Student: The target is ribosomal RNA small subunit methyltransferase G from Pseudomonadota: MKEDEARAWLAERFPAAAVSRLAHFAEIVTQETERQNLISPSTIPLIWSRHIVDSAQLLSFAPATAQHWVDIGTGAGFPGIVAAILFDGQVTMIEPRAKRAIFLRKTAEALGVSAIVHQARAETAPVKQANIISARAVATVDALFGMTAQYRSPETTYLLPRGRTGQDEIVKARGEWHGTFHVEQSVTDPTSIILIATGVRARCSASR

Our first reference is a 66-residue minibinder: MKTIRELRISNEDLVAYLRRRGFDVEIYDEASRRAALRALGDYLYGRSKNRFYVSDDGDLVVLTDD

Backbone model:
């Protein structure tokens, strides 16, 4: 996806005010990447497709009734801050690194978005039940389901962008986890997928 | 709301419908059935003019606008 196509894709789907906030966010990330490793410098010219649309496309799969979105290991705010701009509900971001957690809080304030940032590891964050759990490049699908057991309920939907290894990760996760799994193709990259999972629960281990 | 219909789809039909659409789904208890119905409702919401939700009894409720 080219950068002008990515901006058009957003303009067709979101209000002009929201797209303007996404533009402001893109500038903030670009400037801060000079000071810390937020995104690869090679992706700065591709920020609209590689980072912003790559995050925003998850909104297409957000359940209409969802009120609480939790982003695990949000890093530079992808998808966490993008969701906070676009999602009509509460967004919580979990980021263990102090410098990144400070950046996320300052960024949310600068953009005028209401979001909660916990500096914590995923396993121990003081987070309530989530309607949506997202994570980009944090852990394998299997590990992520284990790390987030305290956040989920039967109503929870996982929205997980995955790269080329995504199908193998799903097969492995299926060996240890029940759920209803669905795969959508990424709009930004034909080799990438989005895993949509509901009803995630550990398989019975009665043979232990 | 113009019309409300409750649909009691069998587990076999639900699984077949979802798998035909590329879902990897298992139904083995009431909780897994509710999760599958929710996944179906969310999938159809963006692809149908009807609205869908899962009732407290585990049925798929279809809300029509006509």
């Amino acid at each position: 996806m080219k950068e002008d196509e990515a901006r058009a894709w957003l303009a067709e789907r979101f209000p002009a005010a929201a797209v303007s906030r996404l533009a402001h966010f893109a500038e903030i990330v670009t400037q801060e990447t000079e000071r810390q490793n937020l995104i690869s410098p090679s992706t700065i010219p591709l920020i609209w497709s590689r980072h912003i649309v790559d995050s925003a496309q998850l909104l297409s799969f957000a359940p209409a009734t969802a009120q609480h979105w939790v982003d695990i290991g949000t890093g530079a705010g992808f998808p966490g801050i993008v969701a906070a701009i676009l999602f009509d509900g509460q967004v919580t971001m979990i980021e263990p690194r102090a410098k990144r957690a400070i950046f996320l809080r300052k960024t949310a304030e600068a953009l005028g978005v209401s979001a909660i940032v916990h500096q914590a590891r995923a396993e121990t964050a003081p987070v309530k039940q989530a309607n949506i759990i997202s994570a980009r490049a944090v852990a394998t699908v299997d590990a992520l389901f284990g790390m987030t057991a305290q956040y989920r309920s039967p109503e929870t939907t996982y929205l997980l962008p995955r790269g080329r290894t995504g199908q193998d990760e799903i097969v492995k996760a299926r060996g240890e986890w029940h759920g209803t799994f669905h795969v959508e193709q990424s709009v930004t990259d034909p080799t990438s997928i989005i895993l949509i999972a509901t009803g995630v629960r550990a398989r019975c281990s009665a043979s232990r | 709301m113009k019309t409300i219909r409750e649909l009691r789809i069998s587990n076999e039909d639900l699984v077949a419908y979802l798998r035909r659409r590329g879902f990897d789904v298992e139904i083995y208890d009431e909780a897994s059935r509710r999760a599958a119905l929710r996944a179906l409702g969310d999938y159809l919401y963006g692809r149908s003019k009807n609205r869908f939700y899962v009732s407290d009894d585990g049925d798929l409720v279809v809300l029509t606008d006509d």

Where does it sit?

Tutor: Against target strands and the neighbouring loops and helices. Every structure and binding outcome here is computed rather than measured.

Student: In the binder, Phe23 touches target Thr180 and His182, Asp24 salt-bridges Arg174, and Tyr43 touches His182. Would you expect Phe23Tyr+Asp24Ile+Tyr43His to loosen the hold?

Tutor: No, the predicted hold is about unchanged. Ile24 lies against target Arg174 and Phe181, keeping its backbone hydrogen bond to Phe181, while Tyr23 loses Thr180 and His43 has no steady partner. Gains and losses may cancel.

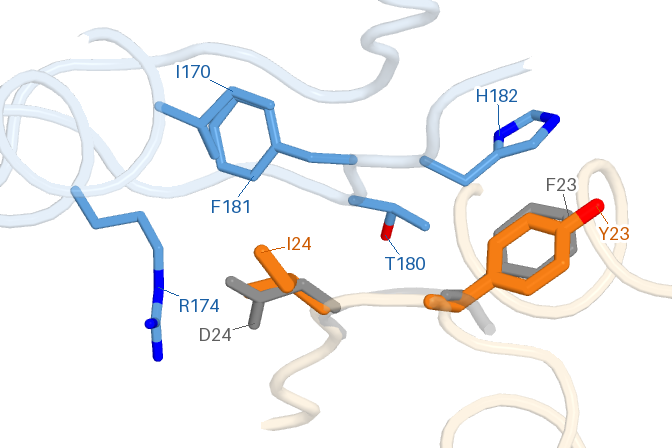
Asp24Ile and Phe23Tyr near target Arg174, Phe181 and His182, with old side chains gray, new ones orange and target residues blue. Each close-up shows one of several predicted models, with close polar atoms joined by dashes; some don't hold up in repeat predictions, and the text doesn't count them.

Student: How should Val15Lys+Tyr28Asp rank? Val15 has no steady target contact; Tyr28 rests on target His178 and Arg201, hydrogen-bonding to the latter.

Tutor: Below the reference in predicted binding. The design cannot be placed reliably, perhaps because the ring is gone.

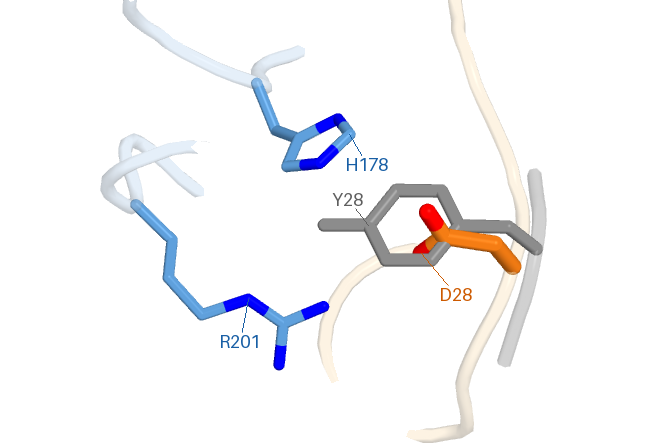
Tyr28Asp, overlaid on the reference pose, near target His178 and Arg201.

Student: Val25 touches target Thr180, Glu26 engages Arg174, His178 and Arg203, and Asp42 touches Pro63. Briefly: Val25Gln+Glu26Asp+Asp42Phe and binding?

Tutor: Predicted to impair it, leaving the docking uncertain. The shorter Asp26 might not reach its partners, but any of the edits could be responsible.

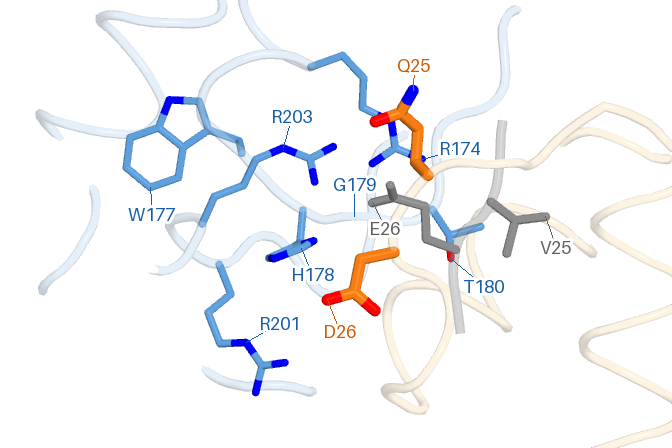
Glu26Asp and Val25Gln, overlaid on the reference pose, near target Arg174, Thr180 and Arg203.

Student: Does Tyr28Asp alone, removing the ring from target His178 and Arg201, improve binding, or is it a liability?

Tutor: It's a predicted liability, again without a dependable pose. A short acid apparently cannot replace the ring's packing, even near an arginine.

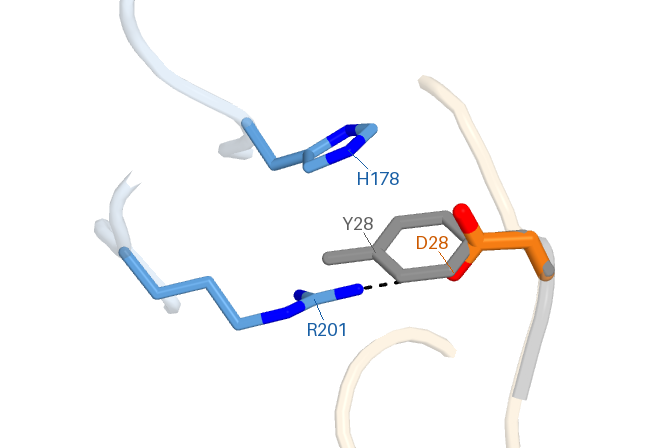
Tyr28Asp beside target His178 and Arg201.

Student: Would you expect Asp24Ile+Gly46Ala to loosen the hold? Asp24 pairs with target Arg174; Gly46 has no steady partner.

Tutor: No, the modelled hold tightens greatly, and this becomes the reference. Ile24 trades the salt bridge for packing against target Arg174 and Phe181. Ala46 grazes target Ser60 and Phe61 and may steady the binder's second helix. Neither edit can take sole credit.

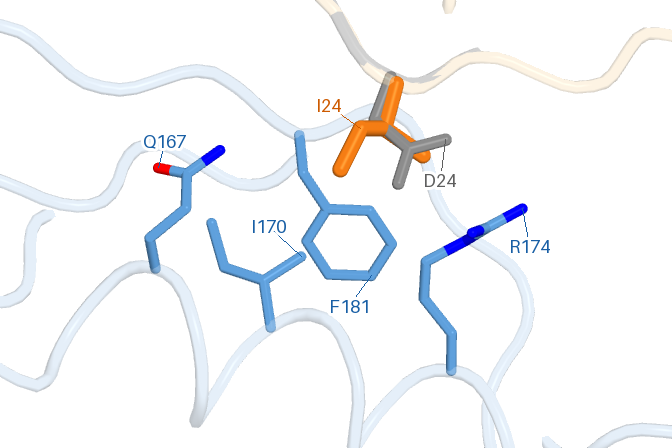
Asp24Ile beside target Ile170, Arg174 and Phe181.

Student: Glu26 now bonds with target His178 and Arg203, and Ala35's backbone with Thr198. How should Glu26Arg+Ala35Pro rank?

Tutor: Far below the reference, as predicted binding goes, with no trustworthy placement. Arginine may repel target Arg203, and proline may distort the binder's helix.

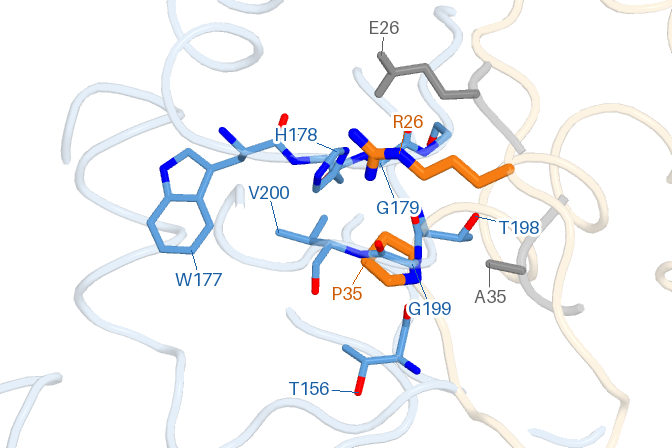
Glu26Arg and Ala35Pro, overlaid on the reference pose, near target His178 and Thr198.

Student: Arg38, in that helix, touches target Glu155 and hydrogen-bonds to Pro154's backbone. Briefly: Arg38Leu and binding?

Tutor: Predicted to improve it, so the edit is carried forward. Leu38 still lies against target Glu155, which gains a salt bridge from binder Arg34. Leucine probably supplies the packing with less flexibility.

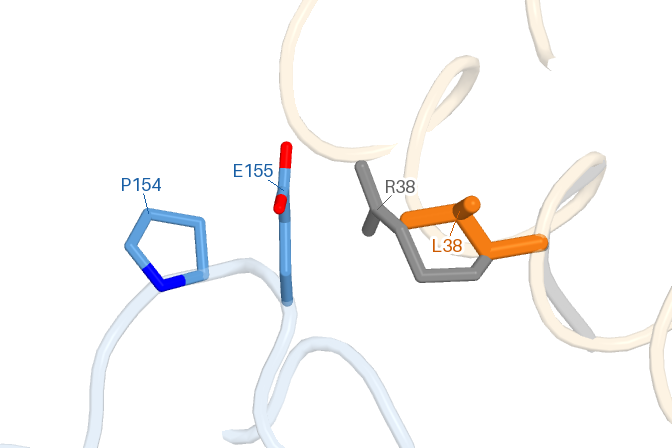
Arg38Leu beside target Pro154 and Glu155.

Student: Further along, Asp42 touches target Pro63, and Ala46 touches Phe61. Is Asp42Trp+Ala46Thr an improvement or a liability?

Tutor: A large predicted liability. Trp42 spreads over target Phe61, Ala62 and Pro63, and Thr46 keeps Phe61, but binder Phe23 and Tyr45 lose contacts. The added bulk may shift the helix.

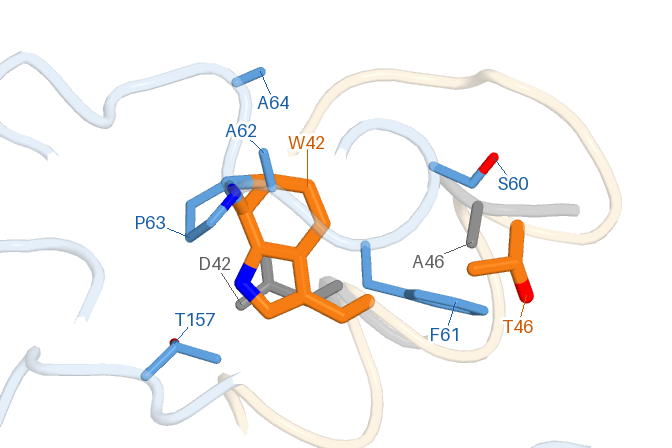
Asp42Trp and Ala46Thr beside target Phe61, Ala62 and Pro63.

Student: Would you expect Arg21Asn+Tyr28Phe+Asp42Ile to loosen the hold? Arg21 has no steady partner, Tyr28 meets target His178 and Arg201, and Asp42 meets Pro63.

Tutor: No, the computed hold tightens, and all three join the reference. Asn21 stays out of contact, Phe28 keeps the packing without the hydrogen bond, and Ile42 reaches target Phe61, Pro63 and Thr157. That largely nonpolar patch plausibly prefers isoleucine to an acid, though the edits' contributions aren't separated.

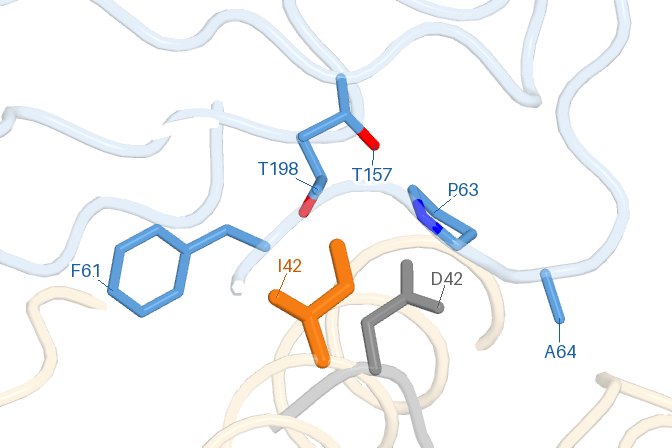
Asp42Ile beside target Phe61, Pro63 and Thr157.

Student: Phe23, Ala39 and Tyr45 touch target His182, Thr180 and Ser60, respectively. Where should Phe23His+Ala39Leu+Tyr45Leu rank?

Tutor: Far below the reference in predicted binding, with no settled pose. Leu39 may be too large for alanine's space, although both ring replacements could matter too.

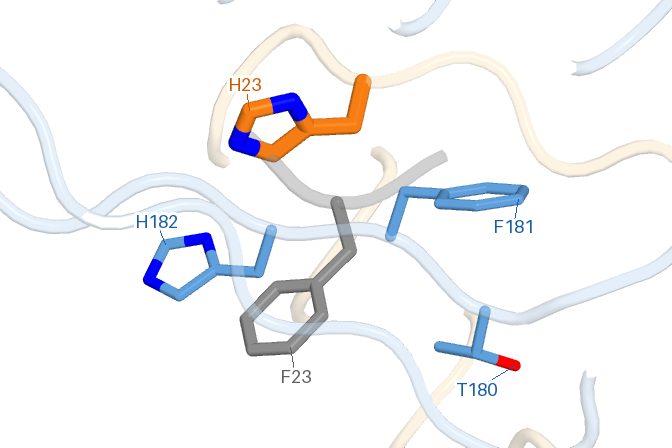
Phe23His, overlaid on the reference pose, near target Thr180 and His182.

Student: In a binder loop, Lys49 brushes target Ser60 and Arg51 rests on Ala64. Briefly: Lys49Gln+Arg51Tyr and binding?

Tutor: Essentially no predicted effect, so the reference stays. Tyr51 keeps target Ala64, while Gln49 makes no steady contact. Neither charge seems essential.

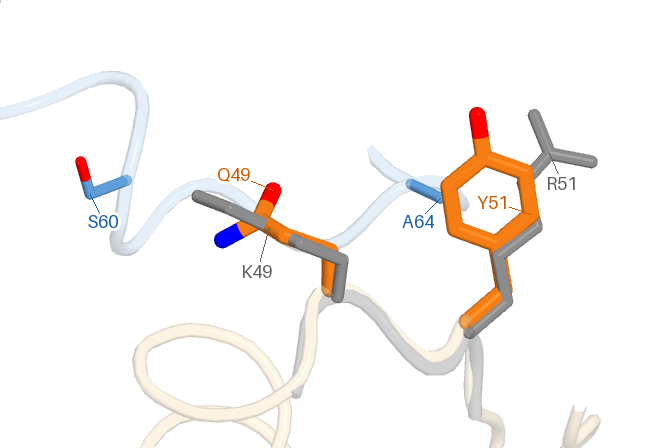
Arg51Tyr and Lys49Gln beside target Ser60 and Ala64.

Student: Ile42 sits against target Phe61, Pro63 and Thr157. Does Ile42Trp improve binding, or is it a liability?

Tutor: It's a predicted liability. Trp42 keeps target Pro63 but exchanges Phe61 and Thr157 for Ala64 and Thr65, while binder Ala35 and Leu38 lose their packing against Thr198. The ring seems too large to settle where isoleucine fits.

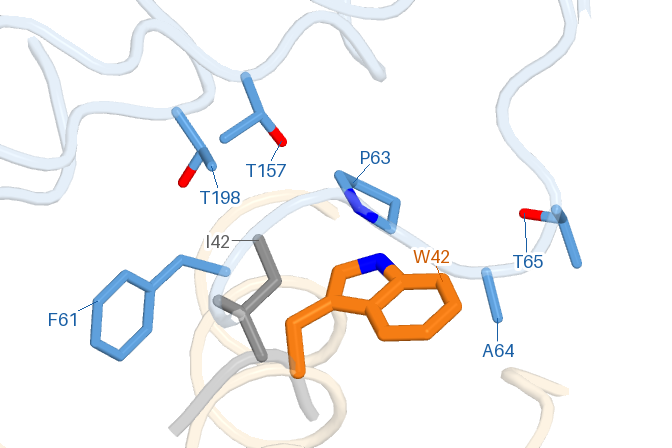
Ile42Trp among target Phe61, Pro63, Thr65 and Thr157.

Student: Phe28 lies on target His178 and Arg201, and Ser32 just reaches Arg201. Would you expect Phe28Thr+Ser32Asp to loosen the hold?

Tutor: No, the modelled hold is about the same, and the reference stays. Thr28 only skims those target residues, but Asp32 hydrogen-bonds to His178 and salt-bridges Arg201, which binder Asp29 releases. The new contacts may compensate for the missing ring.

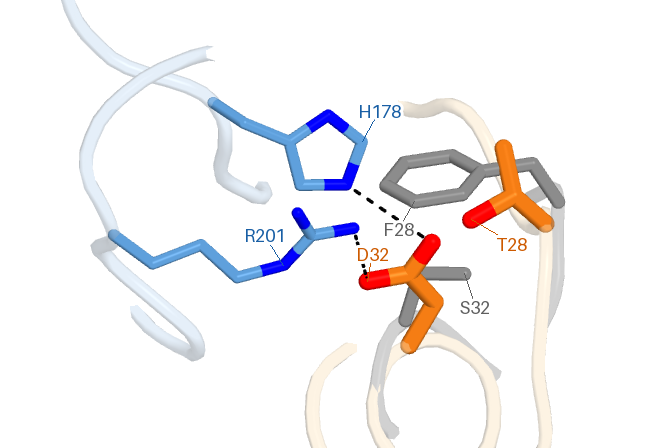
Phe28Thr and Ser32Asp beside target His178 and Arg201.

Student: How should Phe28Lys+Leu38Lys rank? Phe28 has those same partners, and Leu38 touches target Glu155 and Thr198.

Tutor: Far below the reference in computed binding. Lys38 gains a salt bridge to target Glu155, but Lys28 brings positive charge near target Arg203, whose bridge with binder Glu26 disappears. Repulsion and lost ring packing probably outweigh the gain.

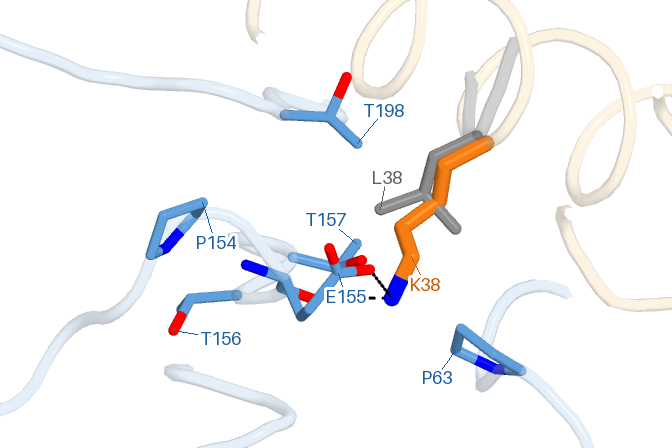
Leu38Lys beside target Glu155 and Thr198.

Student: Phe23 touches target His182, while Ala35 nestles against Thr198 and hydrogen-bonds to it through the backbone. Briefly: Phe23Asn+Ala35Asn and binding?

Tutor: Predicted to impair it severely. Without a reliable pose, lost aromatic packing at 23 and crowding at 35 remain guesses.

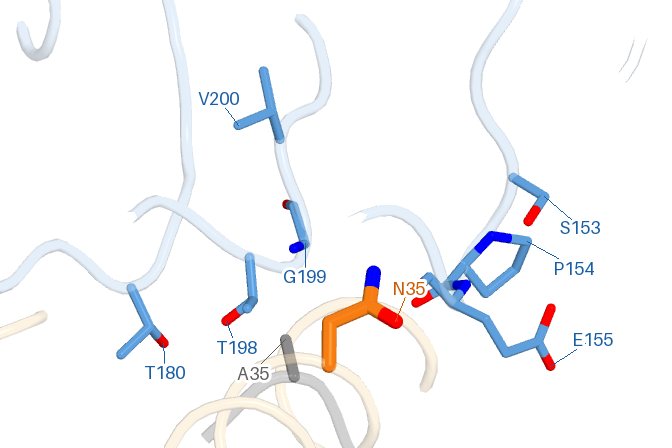
Ala35Asn, overlaid on the reference pose, near target Thr180 and Thr198.

Student: With Phe23 on target His182 and Ala36 grazing Thr180, is Phe23Leu+Ala36Thr an improvement or a liability?

Tutor: A predicted liability. Yet Leu23 keeps target His182, and Thr36 adds a hydrogen bond to Thr180, so the contacts don't explain it.

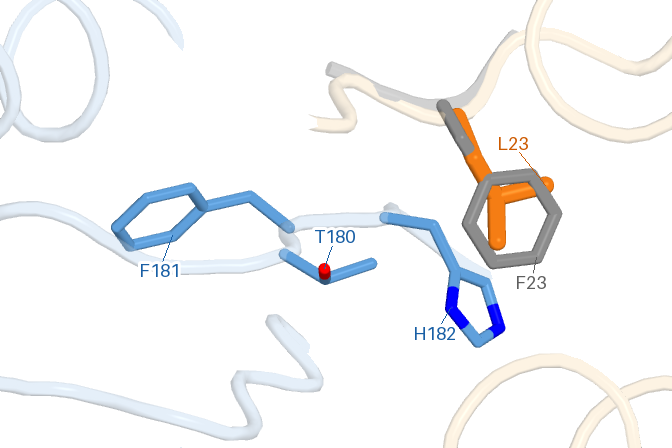
Phe23Leu beside target Thr180, Phe181 and His182.

Student: Tyr45 leans on target Ser60. Would you expect Tyr45Phe to loosen the hold?

Tutor: No, the predicted hold is about unchanged. Phe45 keeps that contact, suggesting the hydroxyl is dispensable. The reference retains tyrosine.

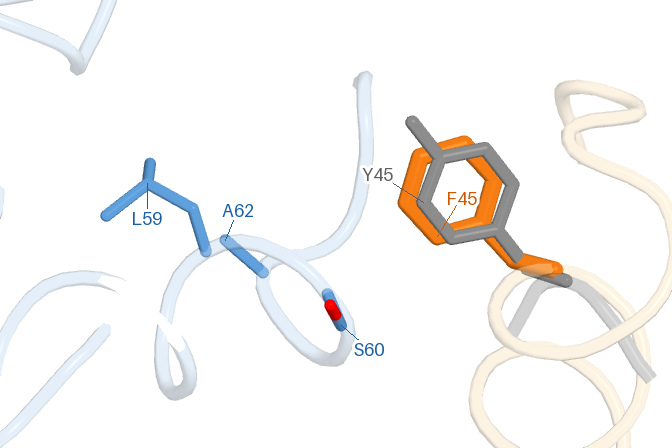
Tyr45Phe beside target Leu59, Ser60 and Ala62.

Student: Which design ranks best overall?

Tutor: The one carrying Arg21Asn+Asp24Ile+Tyr28Phe+Arg38Leu+Asp42Ile+Gly46Ala, with a confidently modelled interface and predicted binding far above the start: MKTIRELRISNEDLVAYLRRNGFIVEIFDEASRRAALLALGIYLYARSKNRFYVSDDGDLVVLTDD

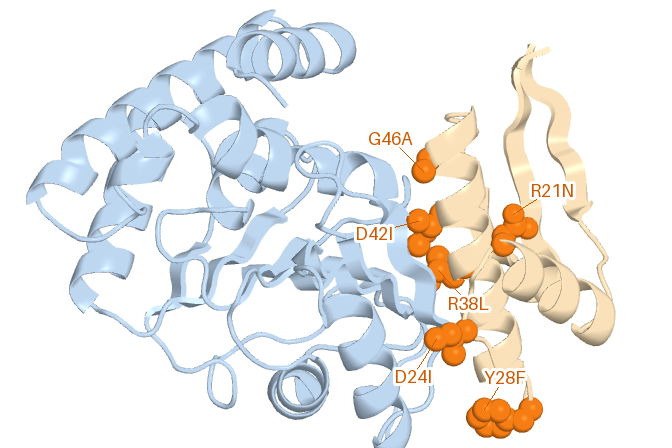
The final complex, with the target pale blue, the binder pale orange and side chains differing from the start as orange spheres.

Student: So what does this target want from a binder?

Tutor: The predictions favor a loop and a helix working together. In the binder's loop, they favor Phe23 on target His182, nonpolar Ile24 with its backbone bonded to Phe181, and Val25 on Thr180. The binder's acids Glu26 and Asp29 meet target Arg203 and Arg201, and an aromatic ring at 28 covers His178 and Arg201, though Thr28 with Asp32 does about as well.

Along the binder's helix, they favor small residues at 35, 39 and 46, and medium-sized nonpolar ones at 38 and 42, the latter facing target Phe61, Pro63 and Thr157. Several of these preferences rest on combined edits. Most directly, the predictions disfavor aspartate at 28 and tryptophan at 42. Less certainly, they argue against positive charge at 26 or 28, smaller replacements for Phe23, and proline or extra bulk where the helix's alanines approach the target.